Researcher: The target is an NADH dehydrogenase from Nitrososphaerota, possibly just one domain. The site is a helical face beside an exposed strand edge, and the starting design is a 65-residue minibinder.

Target: MSTKREDILDVAYFIRDELGYDHAESVAGVDYPDSKEIEIVYHLSSYTDEQKESQILSLATRVPREDIPHPGKDRSRTPTLRDVFYSVEFHERECFEMFGVYFEGHPDNRRLLLPEDWADIPPFRKDFKIKGR

Starting binder: MRLLIYNEDSELAKVYKDDDGEFTFFDKDGNEIPDSDDFEVFDSSNIAIPKDLLDGTHIIIRVLN

Predicted complex (target, then binder):
């Protein structure tokens, strides 16, 4: 049985190489605690095809959501698309930090926005709580 | 590989590819579509998409696990 993790890479290369969407405008995360999934959405555009100037293609995938996240060591992971879309590098780091999704092969899987000693549930998950409550 | 493909508010198609590389196509209502003139097959990428997708302004491709 083949794994589904490489499907997102195959589709990303197809979107860039055959459909001409060669730039990522943003990467968004969506938390679905009830279905135990996190969705990752890449908003893609074209810098090289003026016919696509106002066109956006959204590439979406879902990964397992762990109730107690261990980023880099759990199932909440997907291959980085940095080699396909160079501009996703910072956006993927934000998703890692805010949702606890690990991007395999990303050159810099570290926090950008959270305090250095953050140990709590990623802050954009729906079950996040401020301590002392 | 399983894909859901939308143009903004409308699901256009589902495209499934089995382990043998065979494509199965479904319409927005879940009915299997026979061998389809409505899809463009990209042999080098081994992916098929609805031809109507190429004219869309906001296309969503969701890769299903």
């Amino acid at each position: 049985m083949s794994t589904k993790r490489e499907d997102i890479l195959d589709v990303a290369y197809f979107i860039r190489d055959e459909l001409g969407y060669d730039h990522a405008e943003s990467v968004a995360g969506v938390d679905y605690p009830d279905s135990k999934e996190i969705e990752i959405v890449y908003h893609l555009s074209s810098y090289t095809d003026e016919q696509k100037e106002s066109q956006i293609l959204s590439l979406a995938t879902r990964v397992p959501r762990e109730d107690i996240p261990h980023p880099g060591k759990d199932r909440s992971r997907t291959p980085t698309l940095r080699d396909v879309f160079y501009s996703v590098e910072f956006h993927e780091r934000e998703c890692f930090e805010m949702f606890g999704v690990y991007f395999e092969g990303h050159p810099d899987n570290r926090r950008l926005l959270l305090p250095e000693d953050w140990a709590d549930i990623p802050p954009f998950r729906k079950d996040f709580k401020i301590k002392g409550r | 590989m399983r894909l859901l493909i939308y143009n903004e508010d409308s699901e256009l198609a589902k495209v499934y590819k089995d382990d043998d590389g065979e494509f199965t196509f479904f319409d927005k209502d879940g009915n299997e579509i026979p061998d389809s003139d409505d899809f463009e097959v990209f042999d080098s990428s081994n992916i098929a998409i609805p031809k109507d997708l190429l004219d869309g302004t906001h296309i969503i491709i969701r890769v299903l696990n």

Modeller: Every structure and outcome here is computed, and none is measured in an assay. Binder residues 59 to 63 pair with the target strand, while nearby loops cover the helix. Each step modifies the running best, initially the starting design, and only improvements carry forward.

Researcher: Asparagine goes in place of binder Leu53, Ile60 and Arg62. Leu53 grazes target Leu19, Ile60 touches target Ser58, and Arg62 salt-bridges target Glu39. True or false: binding changes very little.

Modeller: False; predicted binding deteriorates sharply, and no reliable complex emerges. Losing the salt bridge or weakening the strand could contribute.

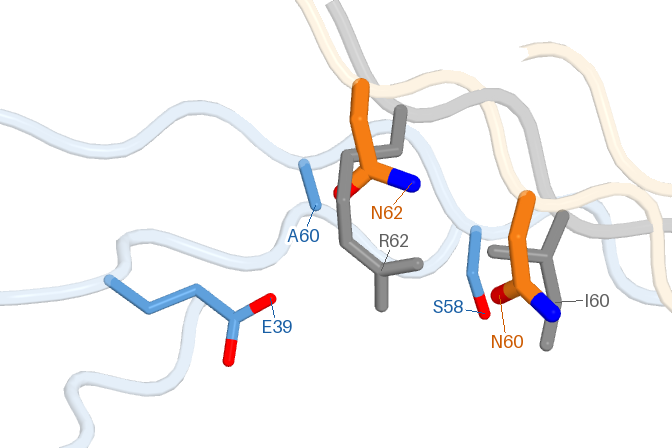
Asparagine in place of Arg62 and Ile60 near target Glu39, Ser58 and Ala60, with old side chains gray, new ones orange and target residues blue. Throughout, dashed lines are the polar contacts of just the one model drawn; the discussion ignores those that don't recur across predictions.

Researcher: Does glutamine in place of binder Met1, which rests against target Asp7 and Val11, damage the interface?

Modeller: Yes, binding likely suffers badly, and the binder's placement becomes uncertain. Glutamine is similar in length, so its polarity probably suits that valine poorly.

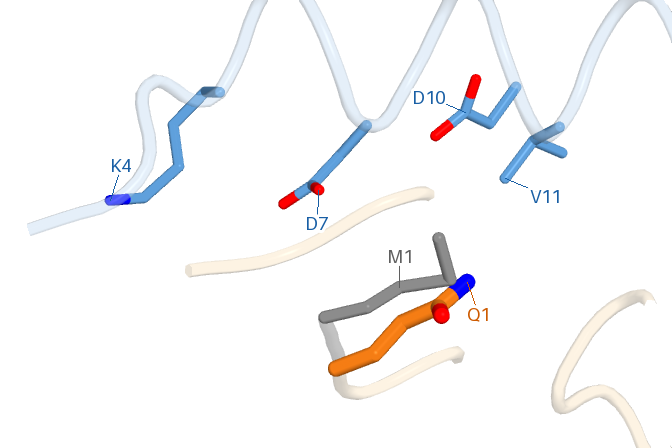
Glutamine in place of Met1, near target Asp7 and Val11.

Researcher: Next come asparagine in place of Ile59, methionine in place of Ile60 and phenylalanine in place of Val63. The originals touch target Leu57, Ser58, and Ile8 with Val11, respectively. Gain, loss or no change?

Modeller: A predicted loss. Phe63 reaches more of the helix, but Asn59 loses target Leu57 and a backbone bond to target Ile56. That may outweigh the extra packing, though no replacement is isolated.

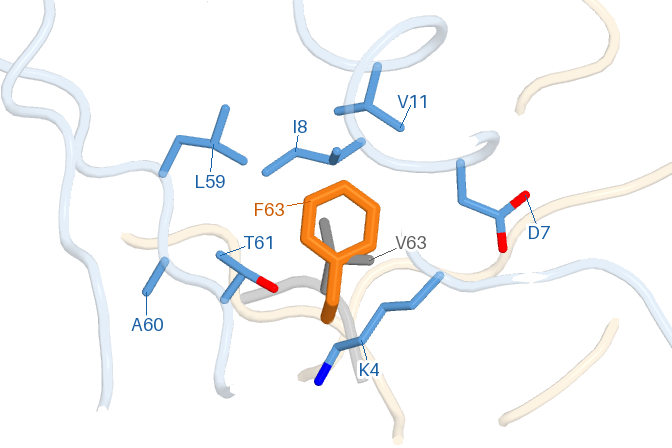
Phenylalanine in place of Val63, near target Ile8, Val11 and Leu59.

Researcher: Binder Ile47 lies against target Val11 and Phe14. Is binding worse or better with asparagine in its place?

Modeller: Much worse in the prediction, with no convincing docked arrangement. This greasy patch probably needs a nonpolar partner.

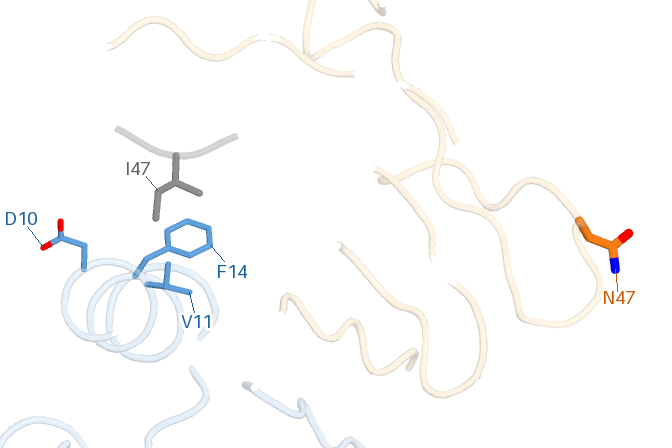
Asparagine in place of Ile47, overlaid on the earlier pose near target Val11 and Phe14.

Researcher: Glutamine in place of Met1 returns, with leucine in place of Ser44, which hydrogen-bonds target Glu18, and asparagine in place of His58, which contacts target Ile56 and Ser58. True or false: little changes.

Modeller: False; modelled binding falls steeply, leaving no dependable pose. Gln1 does that alone, so the others cannot be judged.

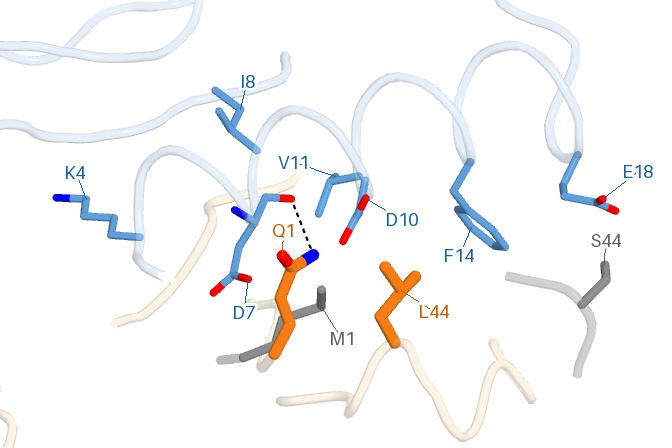
Glutamine in place of Met1 and leucine in place of Ser44, near target Val11, Phe14 and Glu18.

Researcher: Binder Asn65 hydrogen-bonds the backbone of target Arg62. Does histidine in its place hurt?

Modeller: No, binding likely holds. Histidine keeps that bond, adds one to target Thr61 and touches target Lys4. Contacts at an exposed chain end may be worth little.

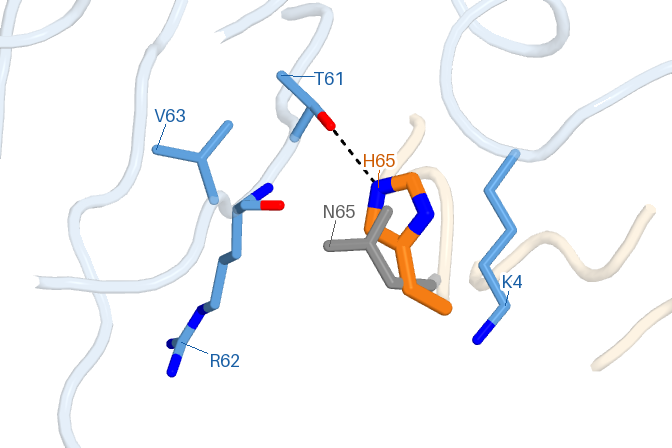
Histidine in place of Asn65, near target Lys4, Thr61 and Arg62.

Researcher: Now take valine in place of Phe42, glutamine in place of Ile60 and leucine in place of Ile61. The originals meet target Phe14 and Glu18, Ser58, and Ile15 and Leu57, respectively. Gain, loss or no change?

Modeller: A large predicted loss, without a trustworthy complex. Both strand positions lose the beta-branching that favors sheets, but the smaller residue 42 could also matter.

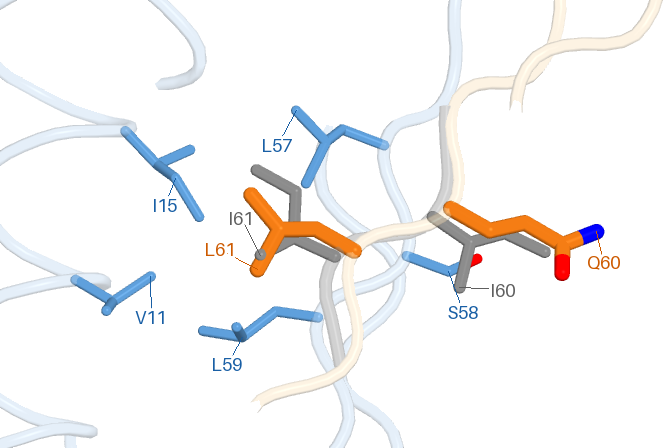
Leucine in place of Ile61 and glutamine in place of Ile60, near target Ile15, Leu57 and Ser58.

Researcher: Is binding worse or better with methionine in place of Val63, which contacts target Ile8 and Val11?

Modeller: Neither; it is predicted to stay about level. Methionine also reaches target Asp7, Leu59 and Thr61, suggesting spare room that need not be filled.

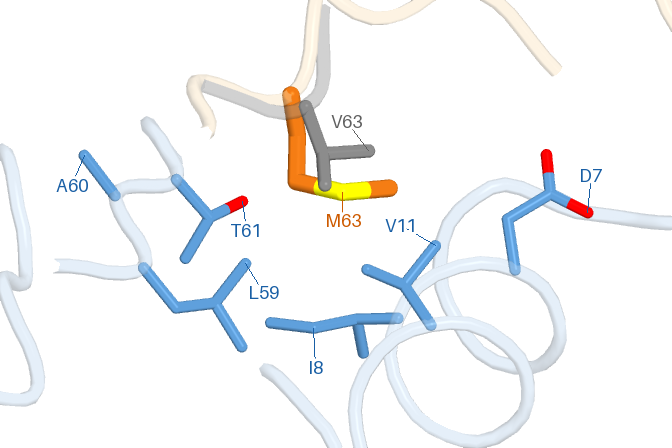
Methionine in place of Val63, near target Ile8, Val11 and Leu59.

Researcher: Binder Leu3 only brushes target Val11. True or false: isoleucine in its place changes little.

Modeller: False; predicted binding deteriorates greatly, and docking becomes uncertain. So faint a contact does not explain this; the binder's own packing may be disturbed.

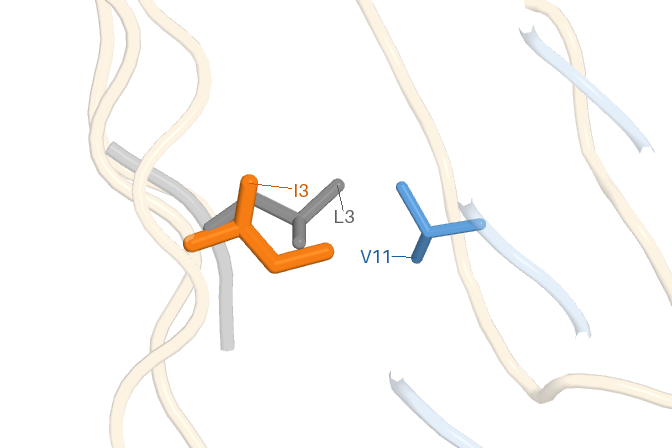
Isoleucine in place of Leu3, near target Val11.

Researcher: Does threonine in place of Phe42, which leans on target Phe14 and Glu18, damage the interface?

Modeller: Yes, binding likely suffers. Threonine keeps only the target Phe14 contact. The larger ring may cover the helix better or support neighboring binder loops.

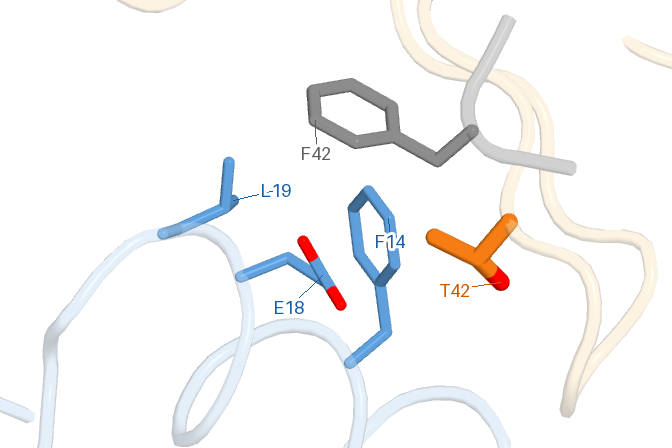
Threonine in place of Phe42, near target Phe14, Glu18 and Leu19.

Researcher: Consider valine in place of Ile49, beside target Phe14; proline in place of Thr57, backbone-bonded to target Ile56; and isoleucine in place of Val63, against target Ile8 and Val11. Gain, loss or no change?

Modeller: Essentially no predicted change. Val49 and Pro57 keep those contacts, while Ile63 trades target Val11 for Leu59. The interface chemistry seems preserved.

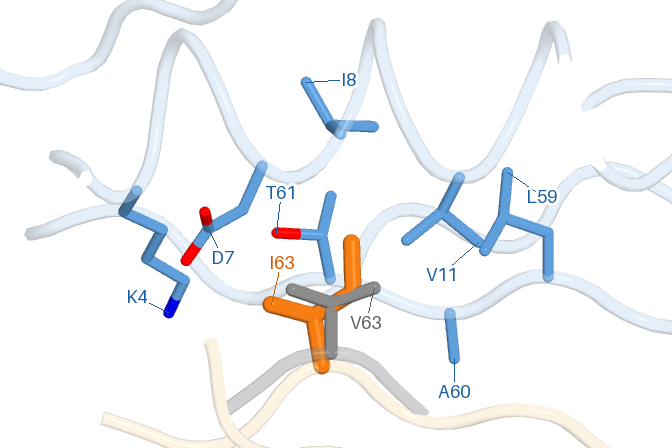
Isoleucine in place of Val63, near target Ile8, Val11 and Leu59.

Researcher: Binder Ile61 nestles against target Ile15 and Leu57, and its backbone bonds to target Ser58 and Ala60. Is serine in its place worse or better?

Modeller: Far worse, by prediction, with no settled binding mode. A small polar side chain probably leaves a hydrophobic gap between helix and strand.

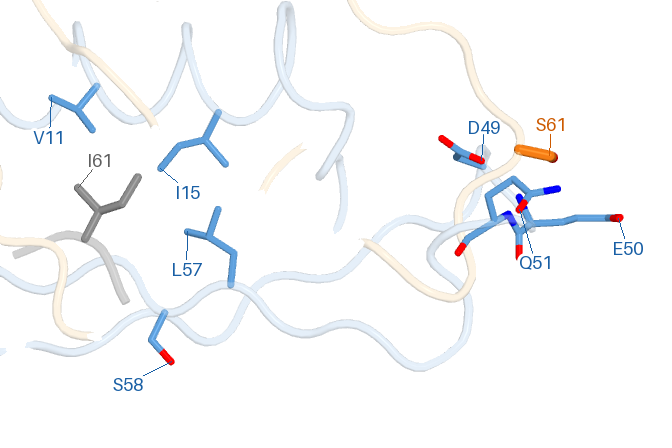
Serine in place of Ile61, overlaid on the earlier pose near target Ile15 and Leu57.

Researcher: Binder His58 touches target Ile56 and hydrogen-bonds target Ser58. True or false: alanine in its place changes little.

Modeller: True, as modelled. Alanine loses the bond and scarcely reaches target Ile56, so this side chain appears dispensable.

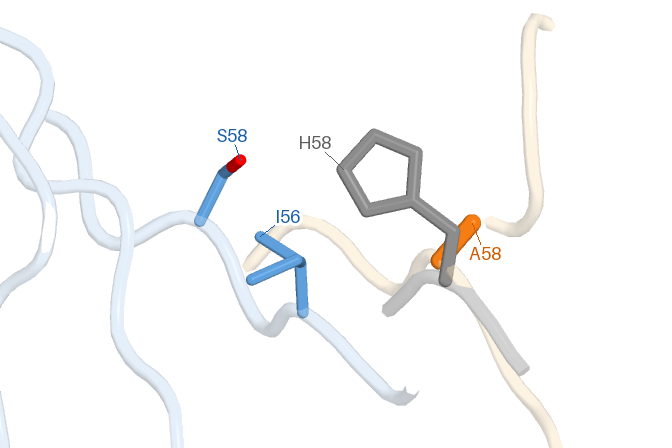
Alanine in place of His58, near target Ile56 and Ser58.

Researcher: Does aspartate in place of Met1, next to target Asp7 and Val11, harm binding?

Modeller: Yes, it likely suffers greatly. Aspartate makes no lasting target contact. As with glutamine, nonpolar packing is presumably lost, and target Asp7 may also repel it.

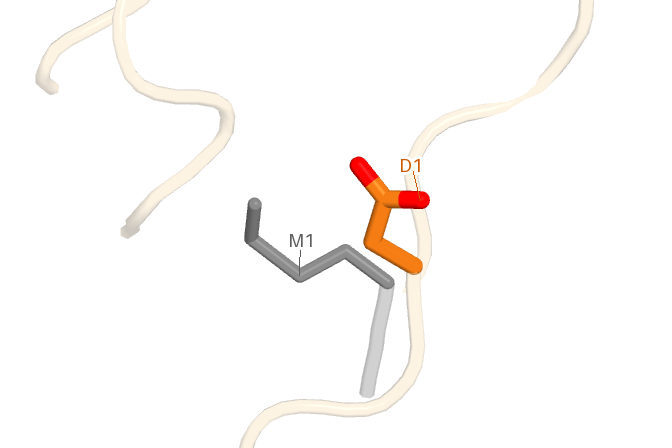
Aspartate in place of Met1, with the old binder overlaid on the new pose and no target residue close enough to draw.

Researcher: Gain, loss or no change from histidine in place of Ile61, between target Ile15 and Leu57?

Modeller: A heavy predicted loss, with no credible pose. Together with serine, this suggests that bulk cannot substitute for aliphatic character here.

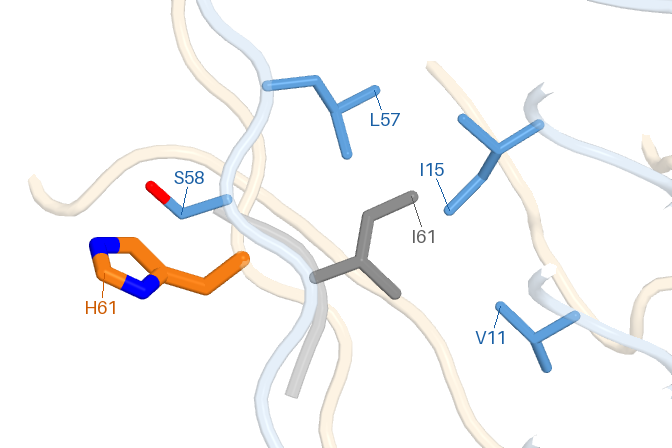
Histidine in place of Ile61, overlaid on the earlier pose near target Ile15 and Leu57.

Researcher: Take tyrosine in place of Met1, by target Asp7 and Val11; asparagine in place of Gly56, skimming target Gln55; and valine in place of His58, by target Ile56 and Ser58. Worse or better?

Modeller: Much worse in the model, which cannot place the binder reliably. Position 1's sensitivity makes tyrosine a suspect, but the loop may also need glycine's flexibility.

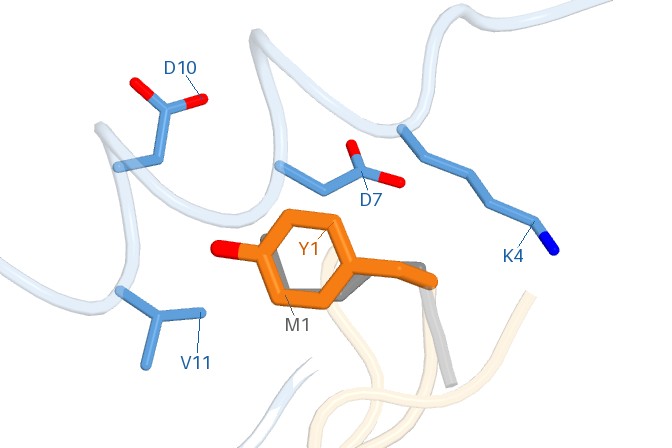
Tyrosine in place of Met1, near target Asp7 and Val11.

Researcher: Next are threonine in place of Ser45, which contacts target Phe14 and Glu18; glutamine in place of Thr57, backbone-bonded to target Ile56; and alanine in place of Val63, against target Ile8 and Val11. True or false: little changes.

Modeller: False; expected binding drops sharply, and the complex is poorly defined. Alanine may be too small where methionine and isoleucine are tolerated, though its companions could be responsible.

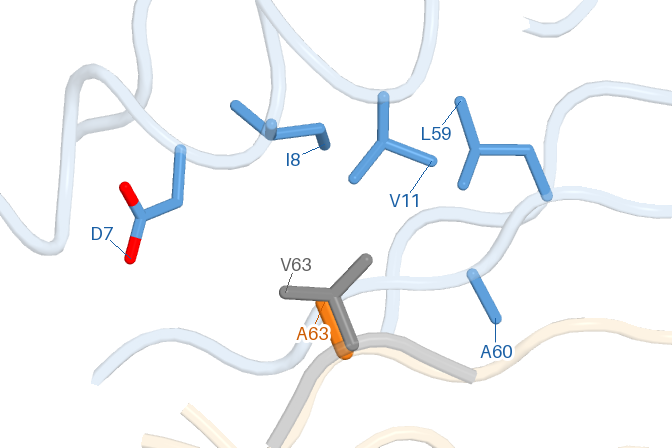
Alanine in place of Val63, near target Ile8 and Val11.

Researcher: What about isoleucine in place of Leu12, which has no steady target contact; methionine in place of Ile47, on target Val11 and Phe14; and valine in place of Ile60, on target Ser58? Do they damage the interface?

Modeller: No, they likely benefit binding, and all three enter the running best. Met47 keeps target Phe14 but leaves Val11, Val60 hardly reaches target Ser58, and Ile12 stays clear. Elsewhere, binder Leu3, Ile61 and Val63 gain target Val11, Leu59 and Thr61, respectively, while binder Phe42 leaves the helix. The fit may be readjusting, but no single replacement earns the credit.

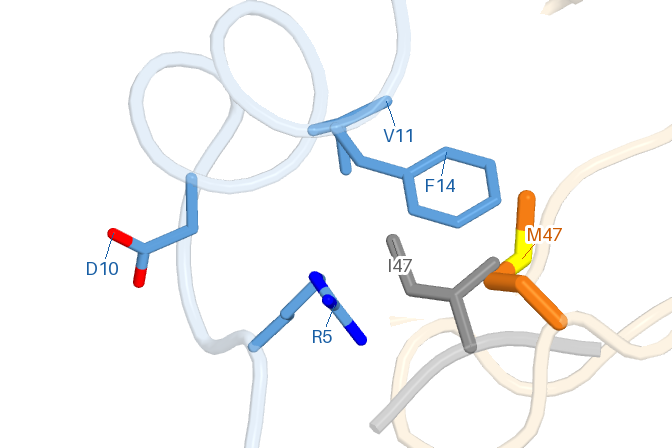
Methionine in place of Ile47, near target Arg5, Val11 and Phe14.

Researcher: Binder Asp9 has no steady target contact. Gain, loss or no change from lysine in its place?

Modeller: A predicted gain over the new running best, so it is kept. Lysine makes no steady contact either, although binder Met1, Met47 and Leu54 pick up target Val11, Arg5 and Leu19, respectively. The cause is unclear, perhaps an indirect effect of charge or loop shape.

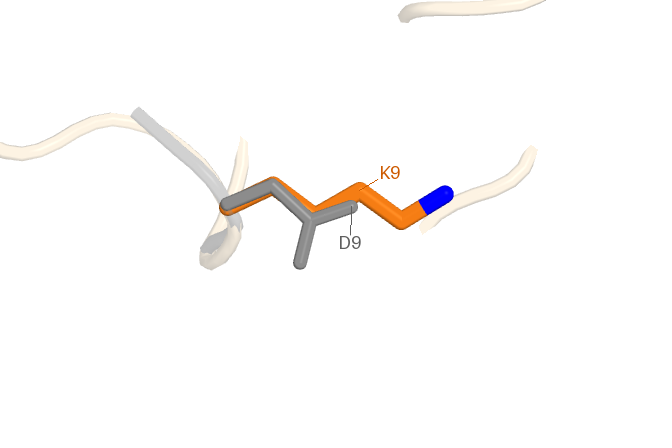
Lysine in place of Asp9, with no target residue close enough to draw.

Researcher: Which design is best overall?

Modeller: The one carrying Lys9, Ile12, Met47 and Val60, predicted to bind far better than the start.

Final binder: MRLLIYNEKSEIAKVYKDDDGEFTFFDKDGNEIPDSDDFEVFDSSNMAIPKDLLDGTHIVIRVLN

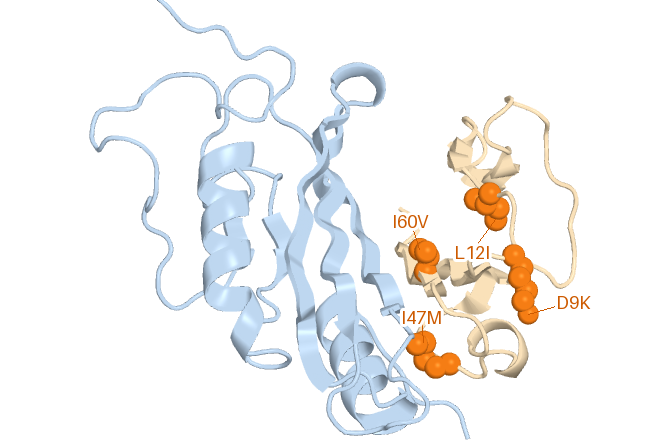
The final complex, with the target pale blue, the binder pale orange and changed side chains as orange spheres.

Researcher: What does this target want from a binder?

Modeller: The predictions favor a strand paired with target Ile56, Ser58 and Ala60, with aliphatic side chains at binder positions 59, 61 and 63. Isoleucine suits 61, while 63 accepts valine, isoleucine or methionine. Against the helix, they favor Met1, Leu3 and a nonpolar residue at 47. Binder Arg62 keeps its salt bridge to target Glu39, though it is never tested alone, and positions 58 and 65 have some freedom. The predictions disfavor polar residues at 1, 47 and 61, isoleucine at 3 and threonine at 42, and extra contacts alone do not promise a gain.